Researcher: The target is a ricin B lectin domain-containing protein from Mycena, possibly just one domain of it: MVAPICFVQALVFITNYQGHVLHVANDINPTVRPIVAMPRATPTIANQLWDFIPINFPDNTQFIVESSQQTEPPGIFLGVQTPASPHFVQASGQRSSLDFNLVQCINSTAGAIIEPTSGLALTAWPIDPAGTATPVTYETYTGVQNQIWDFVKA

The starting design is an 83-residue minibinder: GNETISKLIENLGNFVRQAGMSPENAYMYQKMVETLMYFLDEADKDQLEELMKVLEELEEIAEDDPELKKKIEKLMEKVKERL

Folding the sequences together gives this model.
């Protein structure tokens, strides 16, 4: 029947089931700008905040997902890492192309984030006890909890 | 032109006509205008013509937001140069 609709806004954390958030790691690798999962910083940093810019209002299932960092134009956008990693389809901050993301909501504040061409879903890896950044990859969508992200207003 | 740019132009028009202006929407309009500004080269002439119409509608509801209005006017000038 009717699919759930999220009311995803600007300035949100994209939070995994373990409480870590999507983070643009441009300080670690400014060329690739990998997107990883990290504990929330205190105080809040822009590398961990995202703006969801709708492109199919009022249906609101398709978004450009942009990092809230103030950078030189054109900004930093959630997408598939280029150049490709040899082993995984990793997430990175894109600056040279403007692609959109499918957001398939399970309620008003949570959903899957899906690459529209491949159908692969953004997937959180288990947190390493060492407490470092953990990978985020695009995997076959199965709807398990590590593919469902909470959109938490900052 | 680029599919995402086409969708963004149509989205902006739908947003202006159906959602209107509010403090919350002003931020989103700013983001949409900025995105269009930086990727405008991907738009074809038909898309630029549609964008101009949408920007005129947005400018009307943005009269009380001088920062947004400046961004709209800058984008409109860039669109006119390409038309």

Where do they meet?

Modeller: On a patch of target strands and loops. The binder's first helix follows target residues P54 to F57, with binder N11 hydrogen bonding to their backbone, and also reaches target Q62, I64 and L98. On the second helix, binder Y27 and K31 face the target's acidic region around D51 and E66, while binder Y38 and F39 meet a largely nonpolar surface formed by target P73, P74, F77 and L98. Every structure and binding change here is a computed prediction, unconfirmed by measurement. Each candidate is compared with the parent sequence, meaning the best design so far.

Researcher: Is the G1S variant predicted to be a stronger binder?

Modeller: Yes, stronger. Glycine at the binder's tip has no steady partner, whereas serine makes a backbone-to-backbone hydrogen bond with target L98. Binder M32 also gains contact with target I53. Since the new bond uses the main chain, serine may help by restraining a flexible end. G1S joins the parent sequence.

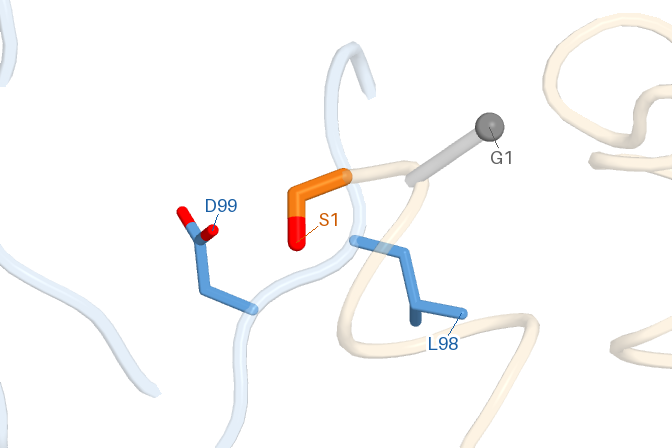
G1S beside target L98 and D99, with the old side chain gray, the new one orange and target residues blue, as in all the close-ups. Each close-up shows one of several predicted models, with close polar atoms joined by dashes; the text counts only contacts that most of the models share.

Researcher: Is F39L expected to bind more strongly than that parent sequence?

Modeller: No, far more weakly. Phenylalanine on the second helix spans target P74, F77, S97 and L98, and leucine keeps only L98. The first helix also loses contacts, including the new S1 hydrogen bond. In this parent sequence, the smaller side chain seems to unsettle more than its own neighborhood. F39 stays.

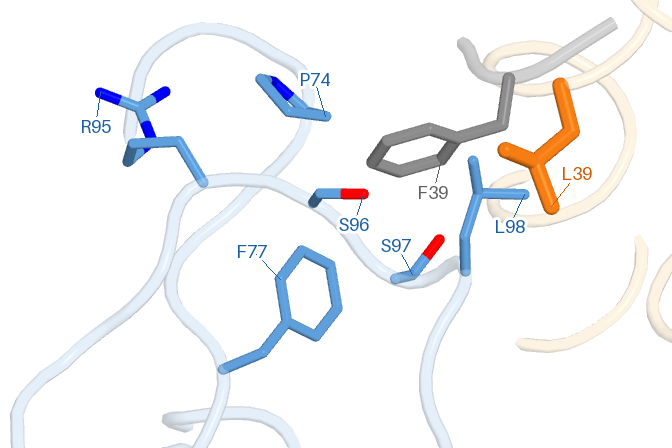
F39L with target P74, F77, S97 and L98.

Researcher: Does Y27L improve the modelled fit with the target?

Modeller: No, predicted binding worsens. Tyrosine rests against target A10 and D51 and hydrogen bonds to D51. Leucine cannot donate that bond and only grazes A10. Binder K31 also loses its salt bridge to target E66, so tyrosine may help position its neighbor. Y27 stays.

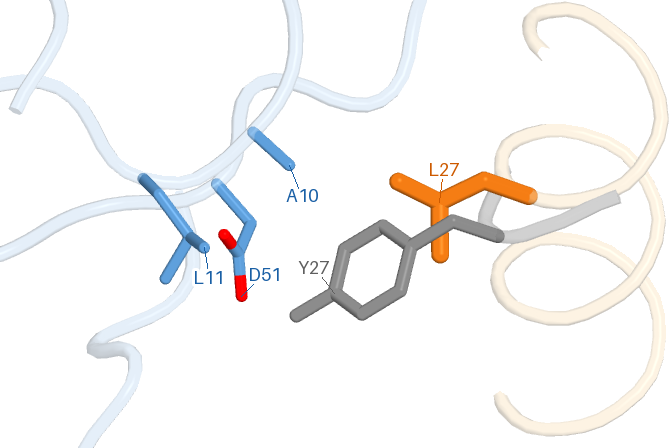
Y27L near target A10, L11 and D51.

Researcher: Should Y38K+F39L be avoided?

Modeller: Yes, predicted binding drops sharply. Lysine gives up tyrosine's contact with target P74, though it forms a salt bridge with target E66 and a hydrogen bond to the target Q70 backbone. Leucine retains target F77 and L98, but the binder's S1 bond and some first-helix packing disappear. F39L alone is already costly here, so lysine's own effect is unclear. Neither is kept.

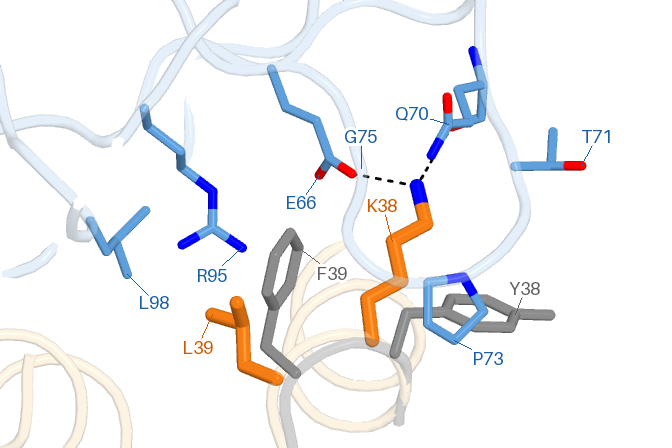
Y38K+F39L with target E66, Q70, T71, P73 and L98.

Researcher: Rate N11L as positive, negative or null for predicted affinity.

Modeller: Strongly negative, most likely. Asparagine on the first helix hydrogen bonds to the backbone of target P54, N56 and F57. With leucine, the binder has no reliable placement. I infer that a nonpolar side chain leaves those backbone groups without a partner. The substitution is dropped.

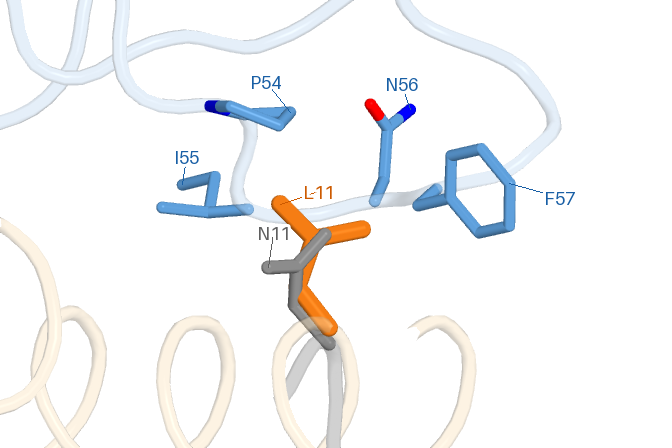
N11L overlaid on the parent sequence's pose, beside target P54, I55, N56 and F57.

Researcher: Is T4V+M28F a stronger binder in the predictions?

Modeller: No, it's a weaker one. Valine lacks threonine's hydroxyl, and the first helix loses that hydrogen bond to the target L98 backbone, along with contact to target I64. On the second helix, phenylalanine keeps target A10 but trades I53 for V8 and Q9. The S1 bond goes too. Either substitution could be responsible, and both are set aside.

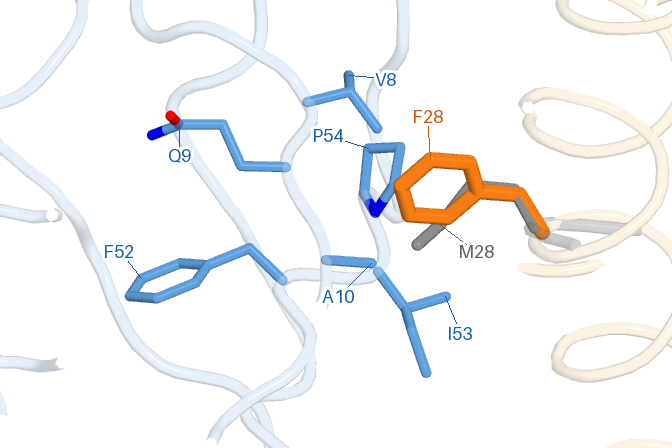
M28F among target V8, Q9, A10 and I53.

Researcher: Is Q18M predicted to bind better than the parent sequence?

Modeller: Yes, better. Glutamine on the first helix touches target F57, and methionine extends that contact to P58. A flexible, nonpolar side chain plausibly suits the aromatic and proline rings better than an amide does. Binder F15 and M28 also pick up target V8. Q18M is carried forward with G1S.

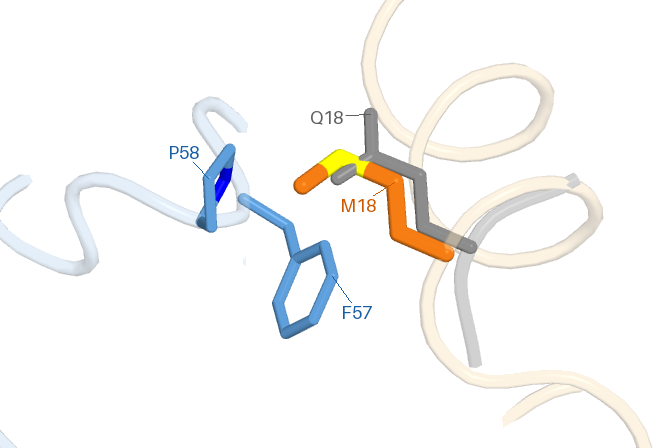
Q18M beside target F57 and P58.

Researcher: Does N11S+T35V make the interface more complementary?

Modeller: Yes, predicted binding improves. Serine preserves the hydrogen bonds to the backbone of target P54, N56 and F57, although its packing against P54 and binder A19's contact with F57 are lost. Valine on the second helix touches target L98 just as threonine does, and may suit that greasy neighbor better. The credit cannot be divided, and both join the parent sequence.

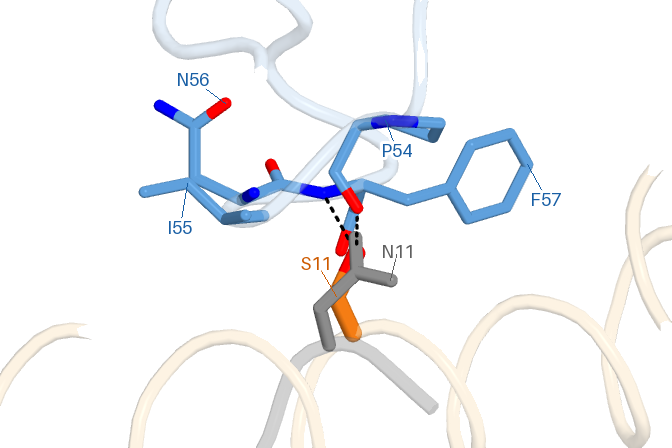
N11S beside target P54, I55, N56 and F57.

Researcher: Should F39M be avoided?

Modeller: Not necessarily; it's predicted to be neutral. Methionine keeps target S97 and L98 but lets go of P74 and F77. Binder V35 loses L98, while binder Y38 reaches F77 and binder E42 reaches L98, so neighbors may compensate. With no gain, F39 stays.

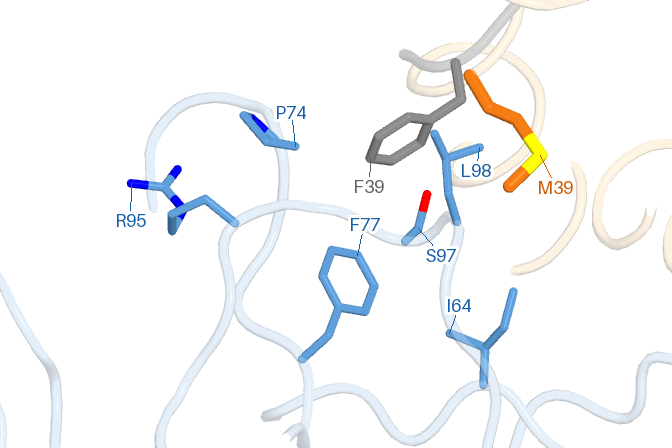
F39M with target P74, F77, S97 and L98.

Researcher: How does Y38F rate for predicted affinity?

Modeller: Null, most likely. Both rings lie against target P73 and P74. Aromatic faces pair well with prolines, and the hydroxyl appears to add little here. The parent sequence keeps Y38.

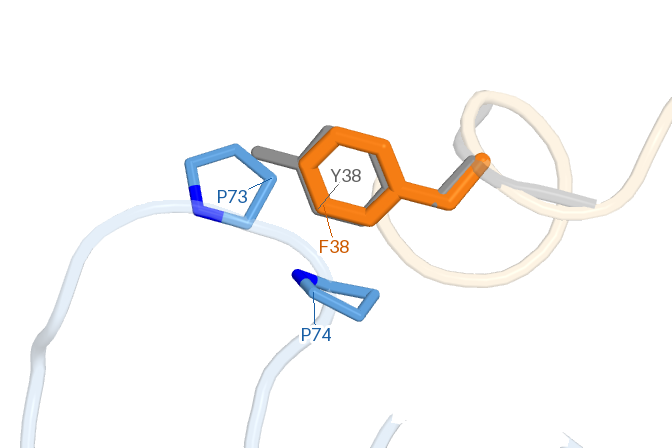
Y38F beside target P73 and P74.

Researcher: Is the N14F variant expected to be a stronger binder?

Modeller: No, it should bind about as well. Asparagine on the first helix touches target F57 and hydrogen bonds to its backbone. Phenylalanine keeps the contact without the bond, perhaps making up the difference with nonpolar surface. N14 stays.

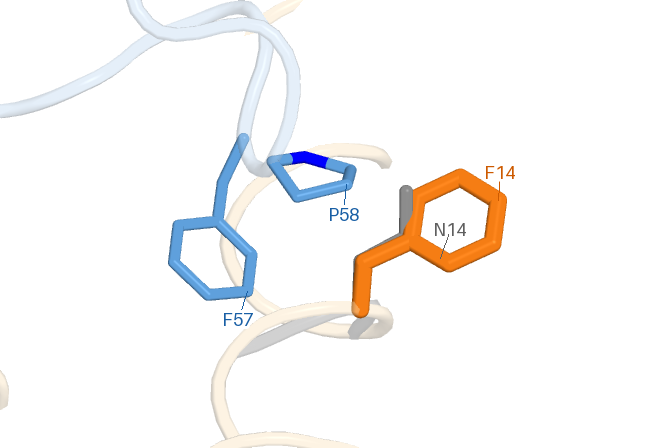
N14F near target F57 and P58.

Researcher: Does K31R+F39Y bind more strongly than the parent sequence in the model?

Modeller: No, they're about equivalent. Arginine preserves lysine's salt bridges to target D51 and E66 and adds a hydrogen bond to the target S67 backbone. Tyrosine covers the same target residues as phenylalanine. The pair conserves both charge and ring, which probably explains the tie. Neither is adopted.

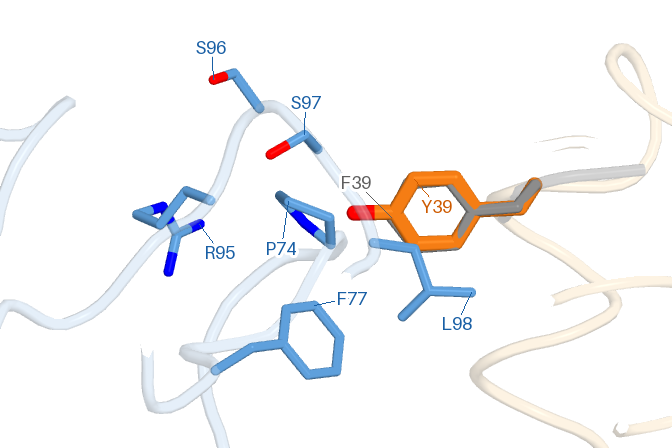
F39Y with target P74, F77, S97 and L98.

Researcher: Does F39W improve complementarity with the target?

Modeller: No, predicted binding is essentially unchanged. Tryptophan keeps target S97 and L98 and reaches S96, but leaves P74 and F77. The larger ring seems to shift the contact without improving it. F39 stays.

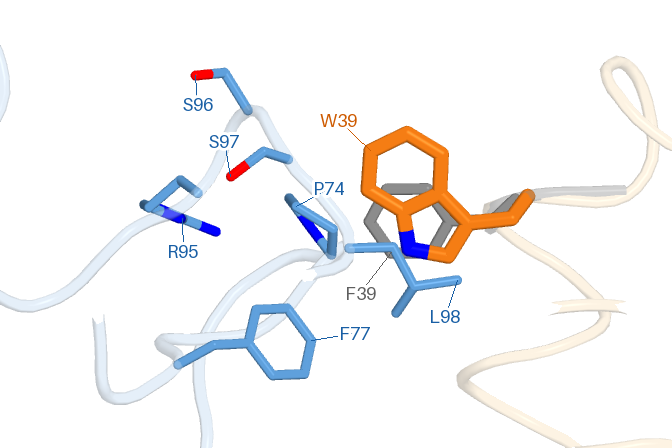
F39W with target P74, F77, S96, S97 and L98.

Researcher: Is K31H one to avoid?

Modeller: Yes, predicted binding falls steeply. Lysine lies against target I53 and pairs with both D51 and E66. With histidine, no dependable bound arrangement emerges. It is shorter and mostly uncharged at neutral pH, so it probably cannot serve both acids. K31 stays.

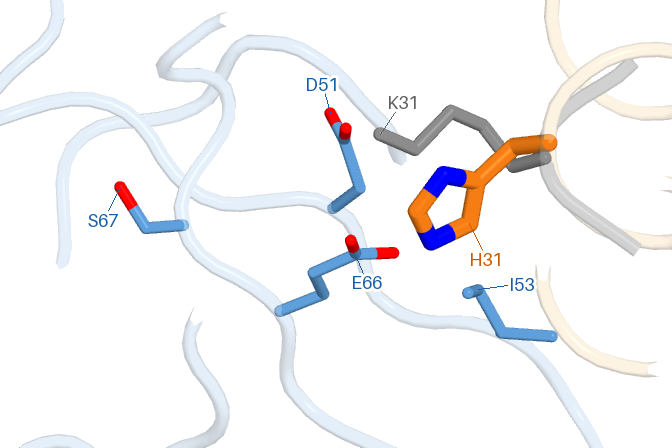
K31H overlaid on the parent sequence's pose, near target D51, I53, E66 and S67.

Researcher: Is K7M+Y27I positive, negative or null for predicted affinity?

Modeller: Strongly negative, most likely. Lysine on the first helix touches target I55 and hydrogen bonds to target Q62. Methionine instead meets target V36, T134 and P135, outside the original site, suggesting that the binder has shifted. Isoleucine holds none of tyrosine's contacts steadily, and binder K31 loses its bridge to target E66. The damage cannot be assigned to one substitution, and both are dropped.

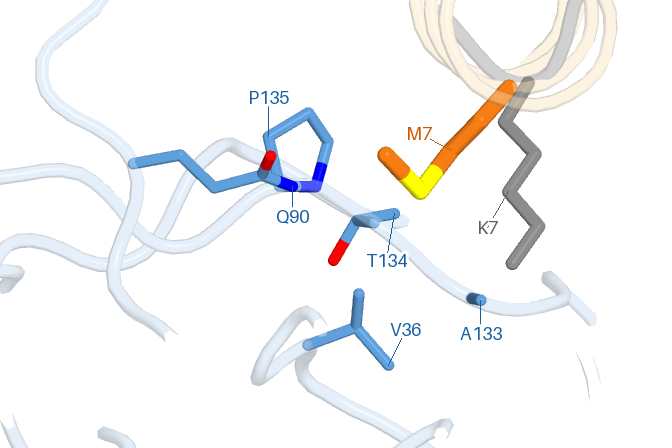
K7M near target V36, T134 and P135.

Researcher: With the current parent sequence, is the F39L variant a stronger binder?

Modeller: No, it's predicted to bind about as well, in contrast to its earlier large loss. Leucine again keeps only target L98, and binder T4 and M32 lose some packing, but the S1 bond survives. Q18M, N11S and T35V may together make the interface more forgiving, though the contacts do not settle why. F39 stays.

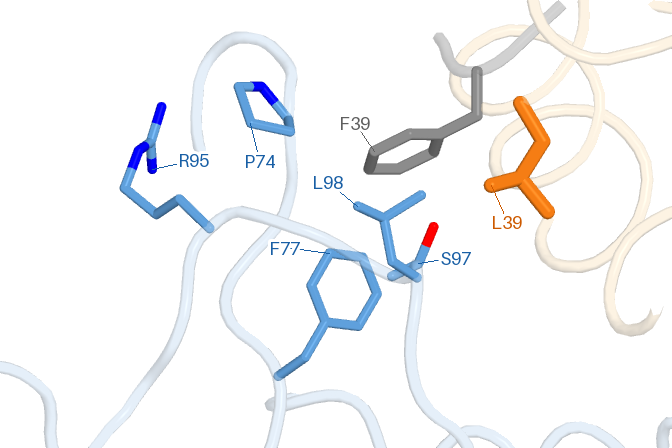
F39L in the later parent sequence, with target P74, F77, S97 and L98.

Researcher: Is K31N expected to bind more strongly than the parent sequence?

Modeller: No, far more weakly. The short, neutral amide cannot replace lysine's salt bridges to target D51 and E66, and the binder's position becomes uncertain. Taken with histidine and arginine, this suggests that polarity is insufficient without reach and positive charge. K31 stays.

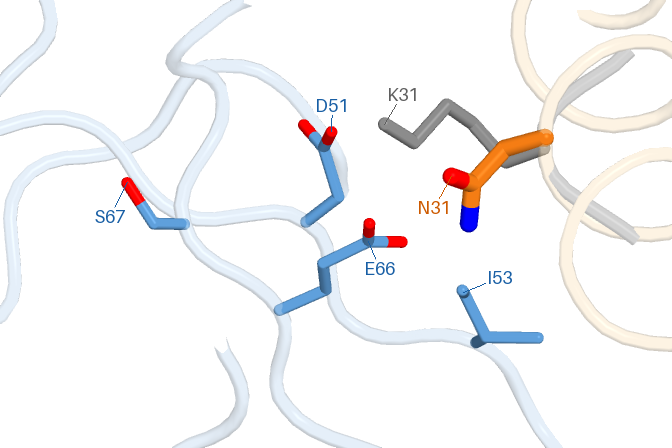
K31N overlaid on the parent sequence's pose, near target D51, I53, E66 and S67.

Researcher: Does Y27N give a better modelled fit at the interface?

Modeller: No, predicted binding worsens. Tyrosine touches target A10, L11 and D51, whereas asparagine makes no lasting contact. It can donate hydrogen bonds but is probably too short to reach D51. As with leucine and isoleucine here, binder K31 loses its bridge to target E66. Y27 stays.

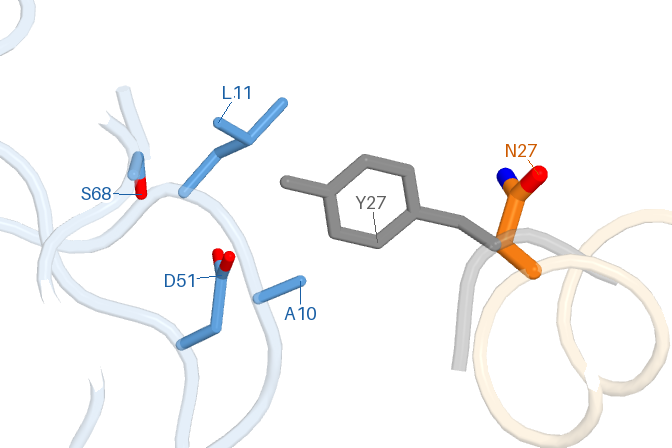
Y27N near target A10, L11 and D51.

Researcher: Should K31H+F39L be avoided?

Modeller: Yes, predicted binding drops a long way. The binder cannot be placed with confidence, so neither the salt bridges to target D51 and E66 nor the packing around target L98 can be traced. In this parent sequence F39L alone is neutral and K31H alone is very costly, which points to histidine. Neither is kept.

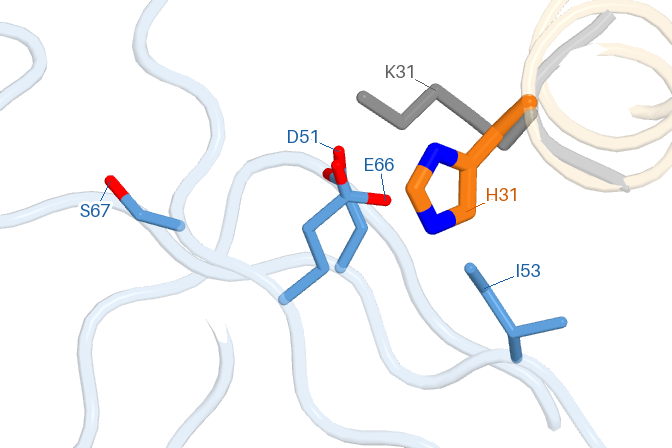
K31H overlaid on the parent sequence's pose, beside target D51, I53, E66 and S67.

Researcher: Which design comes out best overall?

Modeller: The one carrying G1S+N11S+Q18M+T35V. It is predicted to bind far better than the starting design, with a confidently modelled interface. Its sequence is: SNETISKLIESLGNFVRMAGMSPENAYMYQKMVEVLMYFLDEADKDQLEELMKVLEELEEIAEDDPELKKKIEKLMEKVKERL

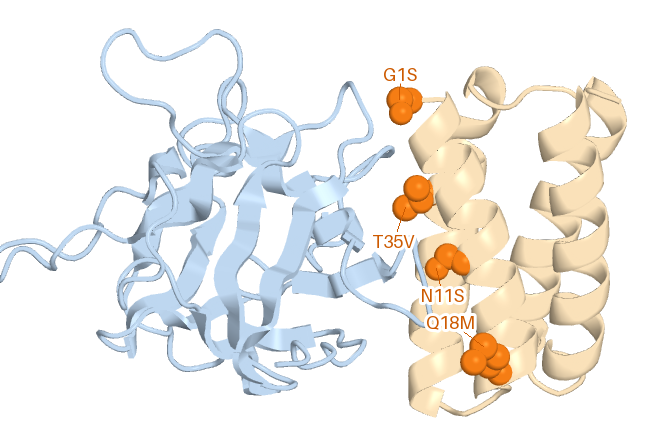
The whole final complex, with the target pale blue, the binder pale orange and side chains that differ from the start as orange spheres.

Researcher: What does this target want from a binder?

Modeller: The predictions favor polar anchors surrounded by nonpolar packing. Binder position 31 needs a long, positive side chain between target D51 and E66: lysine, or probably arginine. Beside it, tyrosine at 27 bonds to D51 and appears to support that arrangement. Position 11 needs a small hydrogen-bonding side chain, serine or asparagine, against the target backbone from P54 to F57.

Around these anchors, the predictions favor serine at binder position 1 near target L98, methionine at 18 against target F57 and P58, and valine at 35 in combination with S11. Either tyrosine or phenylalanine at 38 suits target P73 and P74, and position 14 tolerates phenylalanine. Position 39 accepts several bulky side chains in the improved design, but phenylalanine is safer than leucine, whose cost depends on the rest of the sequence.

They argue against short or neutral residues at binder position 31, leucine at 11 and smaller replacements for Y27. The pairs T4V+M28F, Y38K+F39L and K7M+Y27I are also disfavored, so T4, K7 and M28 are cautious residues to retain, although none is varied alone.